Scientist: The target is flagellar assembly factor FliW from Candidatus Paracaedibacteraceae: MNCETLSIPMTNPHLSERRVIMPQGIIGFGDIQHYTLTPLVLGEGTGLFWELQSVEDMDTSFILMSLPRLKIGETTISDLDFAAAIKHLGINPGDVETYLIISIEMDARGEKTVTANIRAPFVFHSASNRGWQVVLSDPKYPMAQVI

The starting antibody Fv, numbered sequentially along each chain, is: VH: EVQLQQSGPELVKPGASVKMSCKASGYSSTRYLLHWVKQKPGQGLEWIGYIDTEDGEPKYNEKFKGKATLTSDKSSSTAYMELSSLTSEDSAVYYCARGTLLAYWGQGTLVTVSA VL: DIVMTQSPATLSVTPGDRVSLSCRASQSVFFFNHWYRQKSHESPRLLIKYVSRLLSGIPSRFSGSGSGSDFTLSINSVEPEDVGVYYCQNALSSSTTFGSGTKLEIK

Here is the predicted structure of the unmutated complex.
Amino acid sequence: MNCETLSIPMTNPHLSERRVIMPQGIIGFGDIQHYTLTPLVLGEGTGLFWELQSVEDMDTSFILMSLPRLKIGETTISDLDFAAAIKHLGINPGDVETYLIISIEMDARGEKTVTANIRAPFVFHSASNRGWQVVLSDPKYPMAQVI
Amino acid sequence: EVQLQQSGPELVKPGASVKMSCKASGYSSTRYLLHWVKQKPGQGLEWIGYIDTEDGEPKYNEKFKGKATLTSDKSSSTAYMELSSLTSEDSAVYYCARGTLLAYWGQGTLVTVSA
Amino acid sequence: DIVMTQSPATLSVTPGDRVSLSCRASQSVFFFNHWYRQKSHESPRLLIKYVSRLLSGIPSRFSGSGSGSDFTLSINSVEPEDVGVYYCQNALSSSTTFGSGTKLEIK
């Protein structure tokens, strides 16, 4: 509802398709290391949703939501927790783009819910074209946050 | 070269059961969802369910609960579907397809139920 | 269950025509809409994923568009090889359903 009435910022150069090398893959899919990261357009296109598509297996795809453009109620990742989660990568927190993997489920009442994995965000370092799925240590971060 | 190879056609009598297979090869990932889809002659596609090859847990379209049983064997990269209590309404081609996107499909298994 | 309603059921066209195939979901499926084509005696083939994204190898004359519950597959200049039945799909994580199909024929 509010998306149609909001003034959306101009496109960013990184909103085009990018190659992604994931040395450790996505959790559960560690064998797959090469992806493309492409913005999805639904109607007006805003850079909110992205597809992470395996180059190796055409049938393996994940839908991501961009964290800086995400308006989830009160769900946030603290800067300190994020910096701690990526410290082992040797990359400054300000040098990465952050995304959440989303799912859309139908509950027992027939209502749709959209959930985001806050616990294990995807981080992309555009300067090296490398990505990682990192795990936040604090159990307060849910794996299936309703948004 | 990704391939899903399905077992051959089956001619069966009403009331019997049939078990068909779908073998995957050429994939990089060892974990995937393996879907089954029914198509009666001259008709559309009807989703039966999937099985997650990692934990062997199936999920069914409610219409097919009790009719179809999905299993998988990790060691051979083969999934199976068994159809029970066959009637003429079960005569169809049955496809397997894999992934979070159904980009690769098997060639189909024809099941004919006749008296 | 989400019902995917396709129209028309059959579309007879002349090569070179521009055509549009309609698909409507009974509830919003957001962008979890895919399109398939099935040629006679063949398995279905995925053409368009996530409303508008063409798979590799699919000719650029194909396009997809839509808005959560109302989706369109377009072919801007039909060729004889485009005959077949086109299916739209609801691809939500917890369930999936296919539309009844639109048969595309050359006149």

Colleague: Every structure and every effect on binding here is a computer prediction rather than a measurement.

Scientist: What does heavy-chain G99D with light-chain Y50V do?

Colleague: Predicted binding is greatly reduced, so the starting design remains the incumbent. Y50 rests against target E51 and I63 and hydrogen-bonds to S61, which valine probably cannot match. G99 grazes target D59, so an aspartate there could be repelled. Both ideas are inferences, since the variant has no reliable pose.

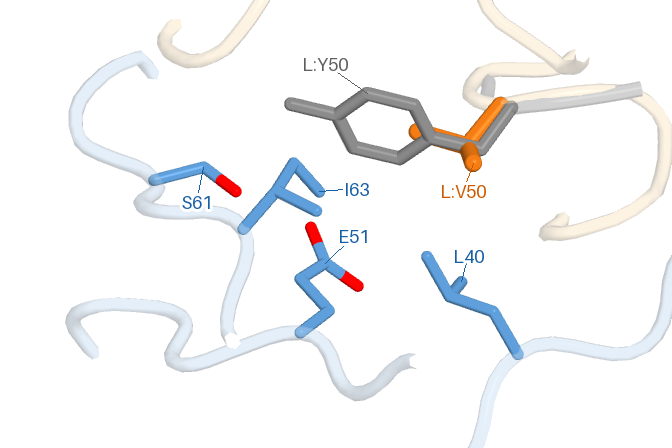
Light-chain Y50V is laid onto the earlier pose, with the old side chain gray, the new one orange, and target L40, E51, S61 and I63 blue. Throughout, dashed lines are the polar contacts of just the one model drawn; the text counts only contacts that most of the models share.

Scientist: And heavy-chain G99S with light-chain F31N?

Colleague: Predicted affinity falls sharply, and the antibody's placement becomes uncertain. F31 sits in a hydrophobic patch of target L40, L42, F49 and I63. A small, polar asparagine plausibly covers it poorly, though G99S may contribute.

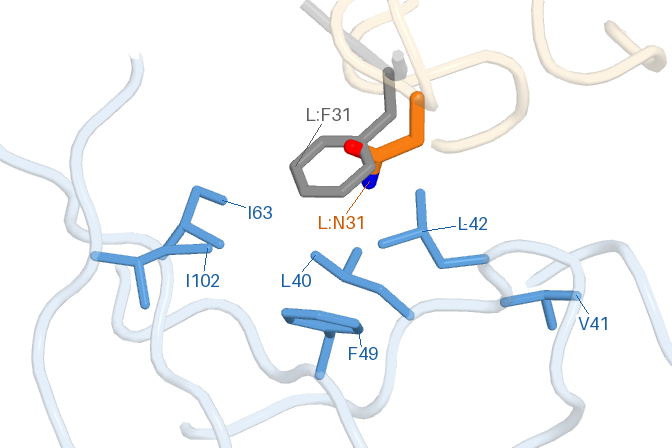
Light-chain F31N is shown with target L40, L42, F49 and I63.

Scientist: What about light-chain F30W/Y50A?

Colleague: It comes out behind in the prediction. Position 30 trades target I104 for F49 and V114, while A50 gives up the tyrosine's contacts and only brushes target L40. Losing that ring may outweigh a new backbone hydrogen bond between light-chain G66 and target G43.

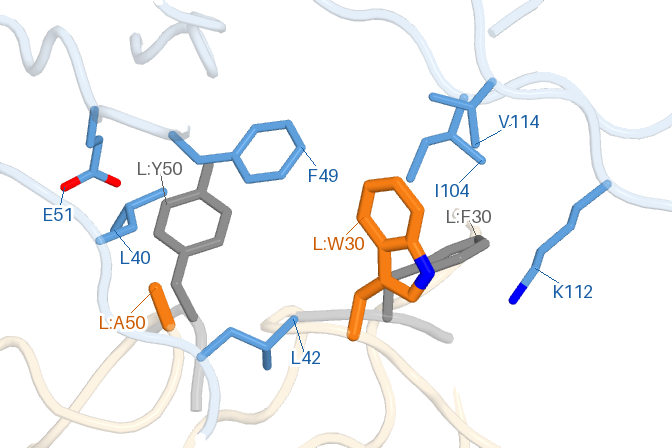
Light-chain F30W/Y50A is shown with target L40, F49, E51, I104 and V114.

Scientist: How does heavy-chain G99K/T100R fare?

Colleague: It lands far behind the incumbent in the prediction, with no dependable pose. In CDR-H3, T100 hydrogen-bonds to the backbone of target D59 and S61. Positive charges could complement this acidic region, but two long side chains may not fit so near its backbone.

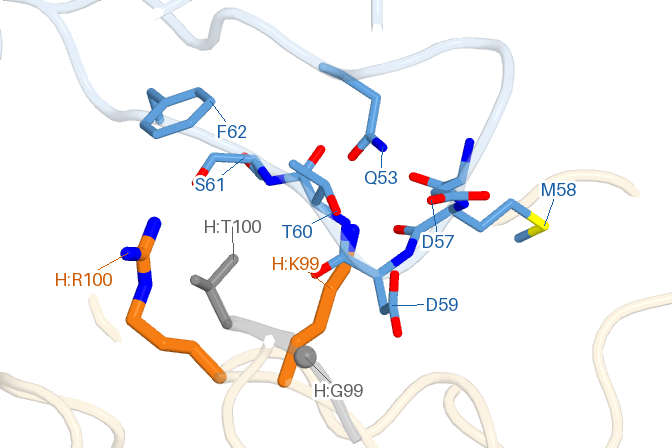
Heavy-chain G99K/T100R is laid onto the earlier pose beside target D57, M58, D59 and S61.

Scientist: What happens with light-chain Q27N/S52Q?

Colleague: Predicted binding is essentially unchanged, and the incumbent stays. Position 27 loses faint contact with target M106 and G110, while position 52 begins to graze target V41. Both look peripheral, which may explain why these polar swaps matter little.

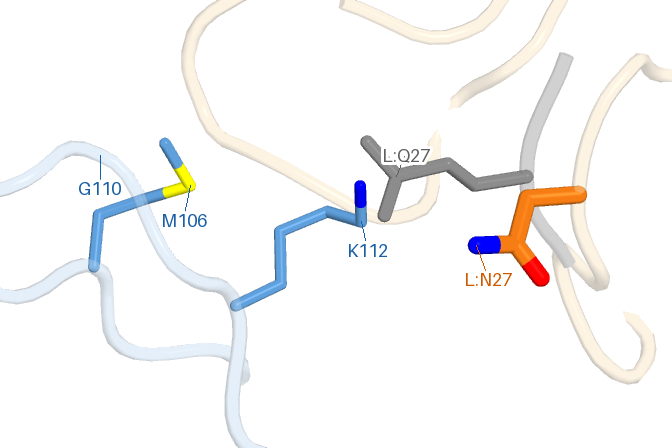
Light-chain Q27N is shown with target M106, G110 and K112.

Scientist: And light-chain K49P/Y50G?

Colleague: Predicted affinity falls steeply, leaving no trustworthy pose. Framework residue K49 forms a salt bridge with target E51 and a hydrogen bond to Q53. The swaps remove both its charge and the neighboring ring, and proline beside glycine may also distort the entry into CDR-L2.

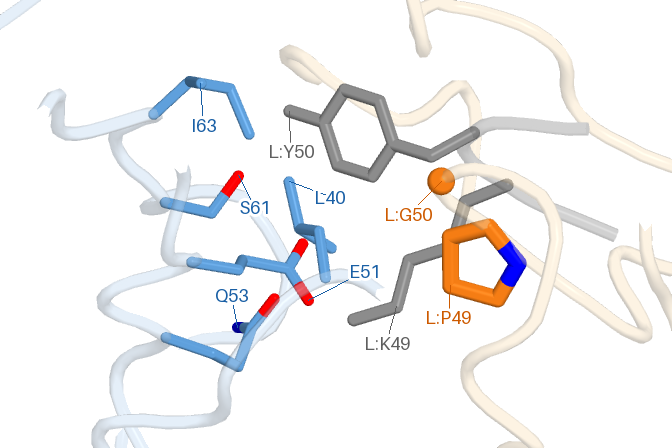
Light-chain K49P/Y50G is shown with target E51, Q53, S61 and I63.

Scientist: What does light-chain L92F/S93E do in CDR-L3?

Colleague: It leaves predicted binding about the same and is not kept. F92 retains leucine's contacts with target I104 and K112, adding T113 and V114. E93 lies against target I104 and K112 but loses serine's hydrogen bonds to the I104 backbone. The gains and losses may cancel.

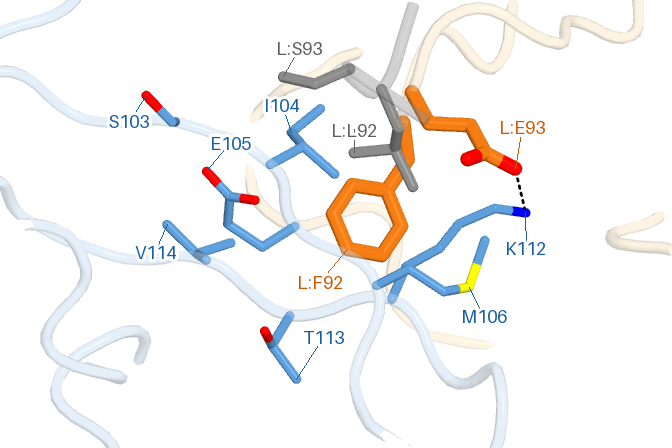
Light-chain L92F/S93E is shown with target I104, K112, T113 and V114.

Scientist: How about heavy-chain Y27P/G99A?

Colleague: Predicted binding is reduced. Y27 lightly touches target D57 and D59, whereas proline makes no lasting contact. A99 grazes target D59 just as glycine does. The pose shifts, perhaps because either swap restricts its loop's backbone.

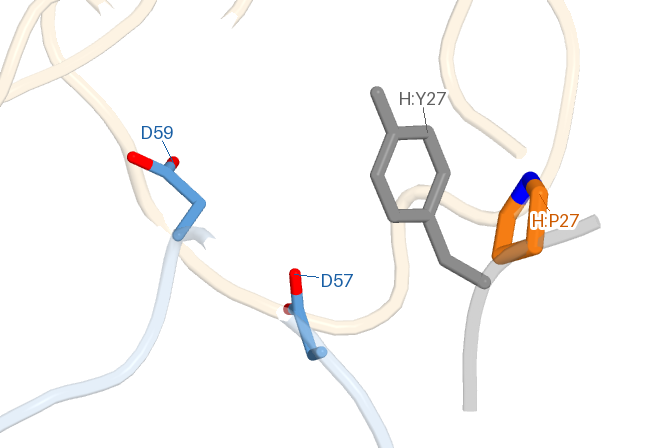
Heavy-chain Y27P is shown with target D57 and D59.

Scientist: And heavy-chain S28E with light-chain F31T?

Colleague: That variant comes out far behind in the prediction and cannot be placed reliably. S28 makes a backbone hydrogen bond to target D57, so glutamate would bring two acids together. Threonine also takes the ring out of the hydrophobic patch, echoing F31N. Either could be responsible.

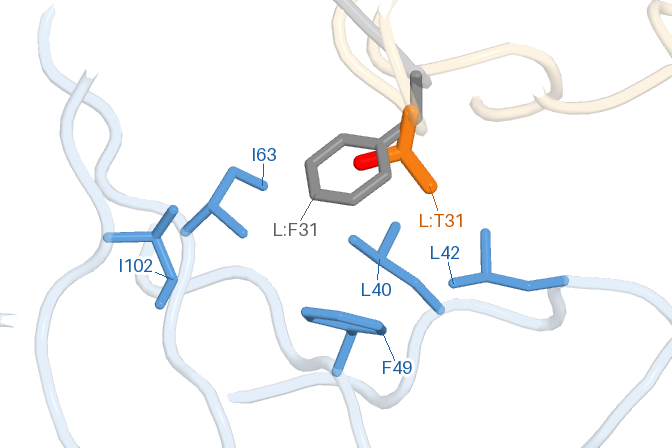
Light-chain F31T is shown with target L40, L42, F49 and I63.

Scientist: What comes of light-chain F32T/R53L?

Colleague: Predicted affinity rises, making this the incumbent. L53 replaces arginine's salt bridge to target E51 with packing, and still contacts target T38 and L40. T32 keeps target I104 but loses I63, while light-chain F31 now reaches I104 too. Leucine may suit this partly nonpolar surface, or threonine may give F31 room. Heavy-chain T100 loses hydrogen bonds, but it also does in variants that tie or trail, so that loss doesn't track the outcome.

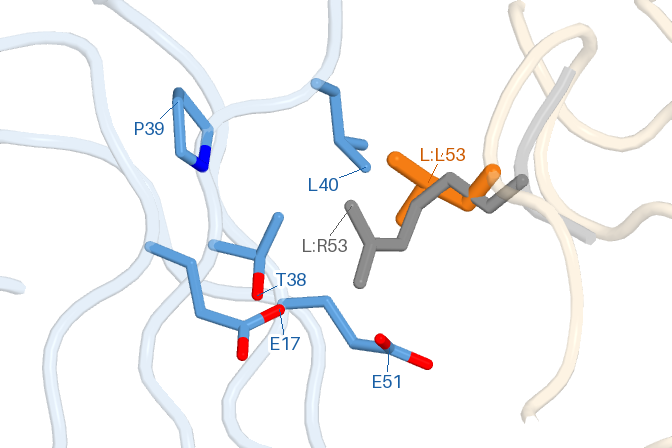
Light-chain R53L is shown with target T38, L40 and E51.

Scientist: What about light-chain L92I/S93D on that background?

Colleague: Predicted binding is improved, and both swaps carry forward. In the incumbent, L92 contacts target M106, while I92 spans I104, E105 and M106, so its branched shape may fit that strand better. D93 loses serine's hydrogen bonds to target I104 and sits near the like-charged E105. Its contacts don't explain the gain.

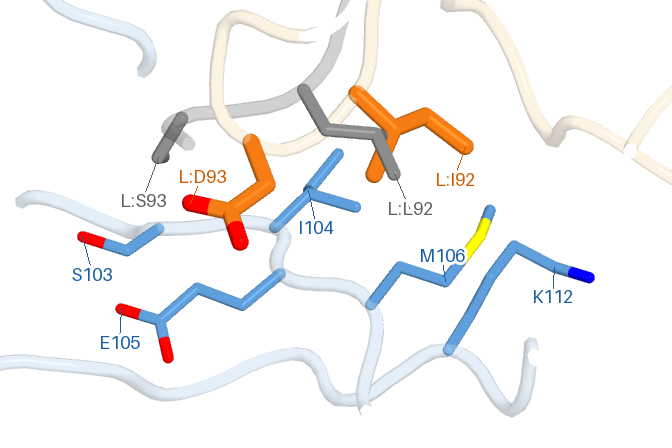
Light-chain L92I/S93D is shown with target I104, E105 and M106.

Scientist: And heavy-chain R98K with light-chain L53V?

Colleague: Predicted affinity falls. K98 preserves the salt bridge to target D59, but V53 holds only target T38, losing L40 and E51. Valine may be too short, although the lysine cannot be ruled out.

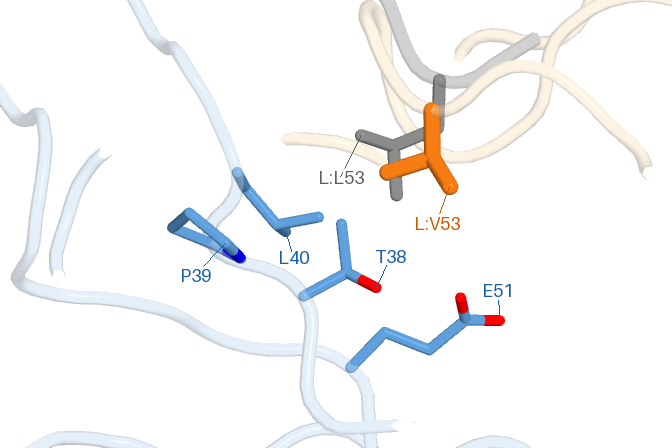
Light-chain L53V is shown with target T38, L40 and E51.

Scientist: How does light-chain F30L/D93N compare?

Colleague: Predicted binding is about unchanged, so the incumbent stands. L30 keeps target K112 but loses V114. N93 removes the charge conflict and hydrogen-bonds to target S103 and E105, possibly offsetting the lost packing.

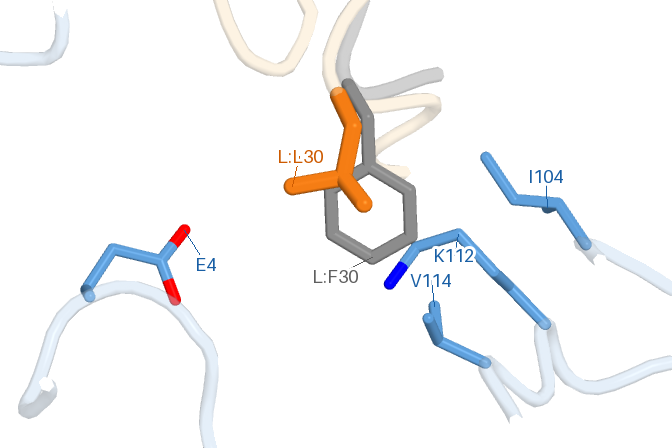
Light-chain F30L is shown with target I104, K112 and V114.

Scientist: And heavy-chain Y32F with light-chain F30L?

Colleague: This pair comes out ahead in the prediction and becomes the incumbent. Heavy-chain position 32 only grazes target D59 with either ring. L30 exchanges phenylalanine's packing against target K112 and V114 for faint contact with I104 and V114. Neither accounts for the gain directly. However, light-chain G66 gains a backbone hydrogen bond to target G43, and light-chain S67 meets target L42, suggesting that the framework settles closer.

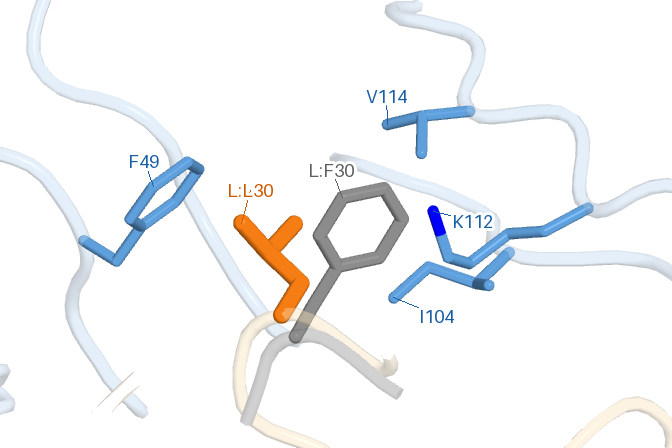
Light-chain F30L is shown with target F49, I104, K112 and V114.

Scientist: What does heavy-chain L102W with light-chain A91K do?

Colleague: Predicted binding is reduced. Neither position holds a stable target contact before or after. Light-chain K49 loses its hydrogen bond to target Q53, though others form elsewhere. The added bulk or charge may disturb the antibody's own packing, but the contacts leave the cause open.

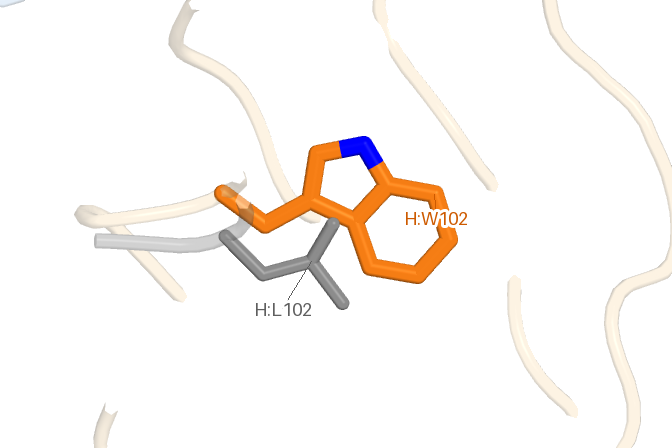
Heavy-chain L102W is shown with no target residue close enough to draw.

Scientist: Which design is best overall?

Colleague: The one with heavy-chain Y32F and light-chain F30L/F32T/R53L/L92I/S93D. It is far ahead of the start in the prediction, with moderate confidence in its modelled interface: VH: EVQLQQSGPELVKPGASVKMSCKASGYSSTRFLLHWVKQKPGQGLEWIGYIDTEDGEPKYNEKFKGKATLTSDKSSSTAYMELSSLTSEDSAVYYCARGTLLAYWGQGTLVTVSA VL: DIVMTQSPATLSVTPGDRVSLSCRASQSVLFTNHWYRQKSHESPRLLIKYVSLLLSGIPSRFSGSGSGSDFTLSINSVEPEDVGVYYCQNAIDSSTTFGSGTKLEIK

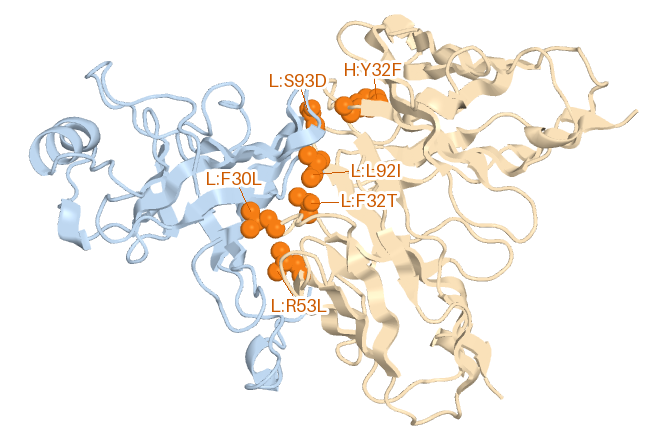
The final complex shows the target in pale blue, the binder in pale orange, and side chains that differ from the start as orange spheres.

Scientist: So what does this target want from a binder?

Colleague: Every variant pairs two swaps, so preferences at single positions are inferred. The predictions favor a hydrophobic core supplied by the light chain, with aromatic F31 over target L40, L42, F49, I63, I102 and I104, and aromatic Y50 against target L40, E51 and I63. Around it, they favor leucine's reach at light-chain 53 and a branched isoleucine at light-chain 92, along target I104 to M106. Light-chain 30 and 32 need not be aromatic, and 93 accepts several polar side chains.

The favored design also keeps two positive charges, light-chain K49 at target E51 and heavy-chain R98 at target D59, while heavy-chain Y27 hydrogen-bonds to target D57 and D59. The predictions argue against shrinking light-chain F31 or Y50, replacing heavy-chain G99, putting proline at light-chain 49 or heavy-chain 27, and enlarging heavy-chain 102 and light-chain 91 together.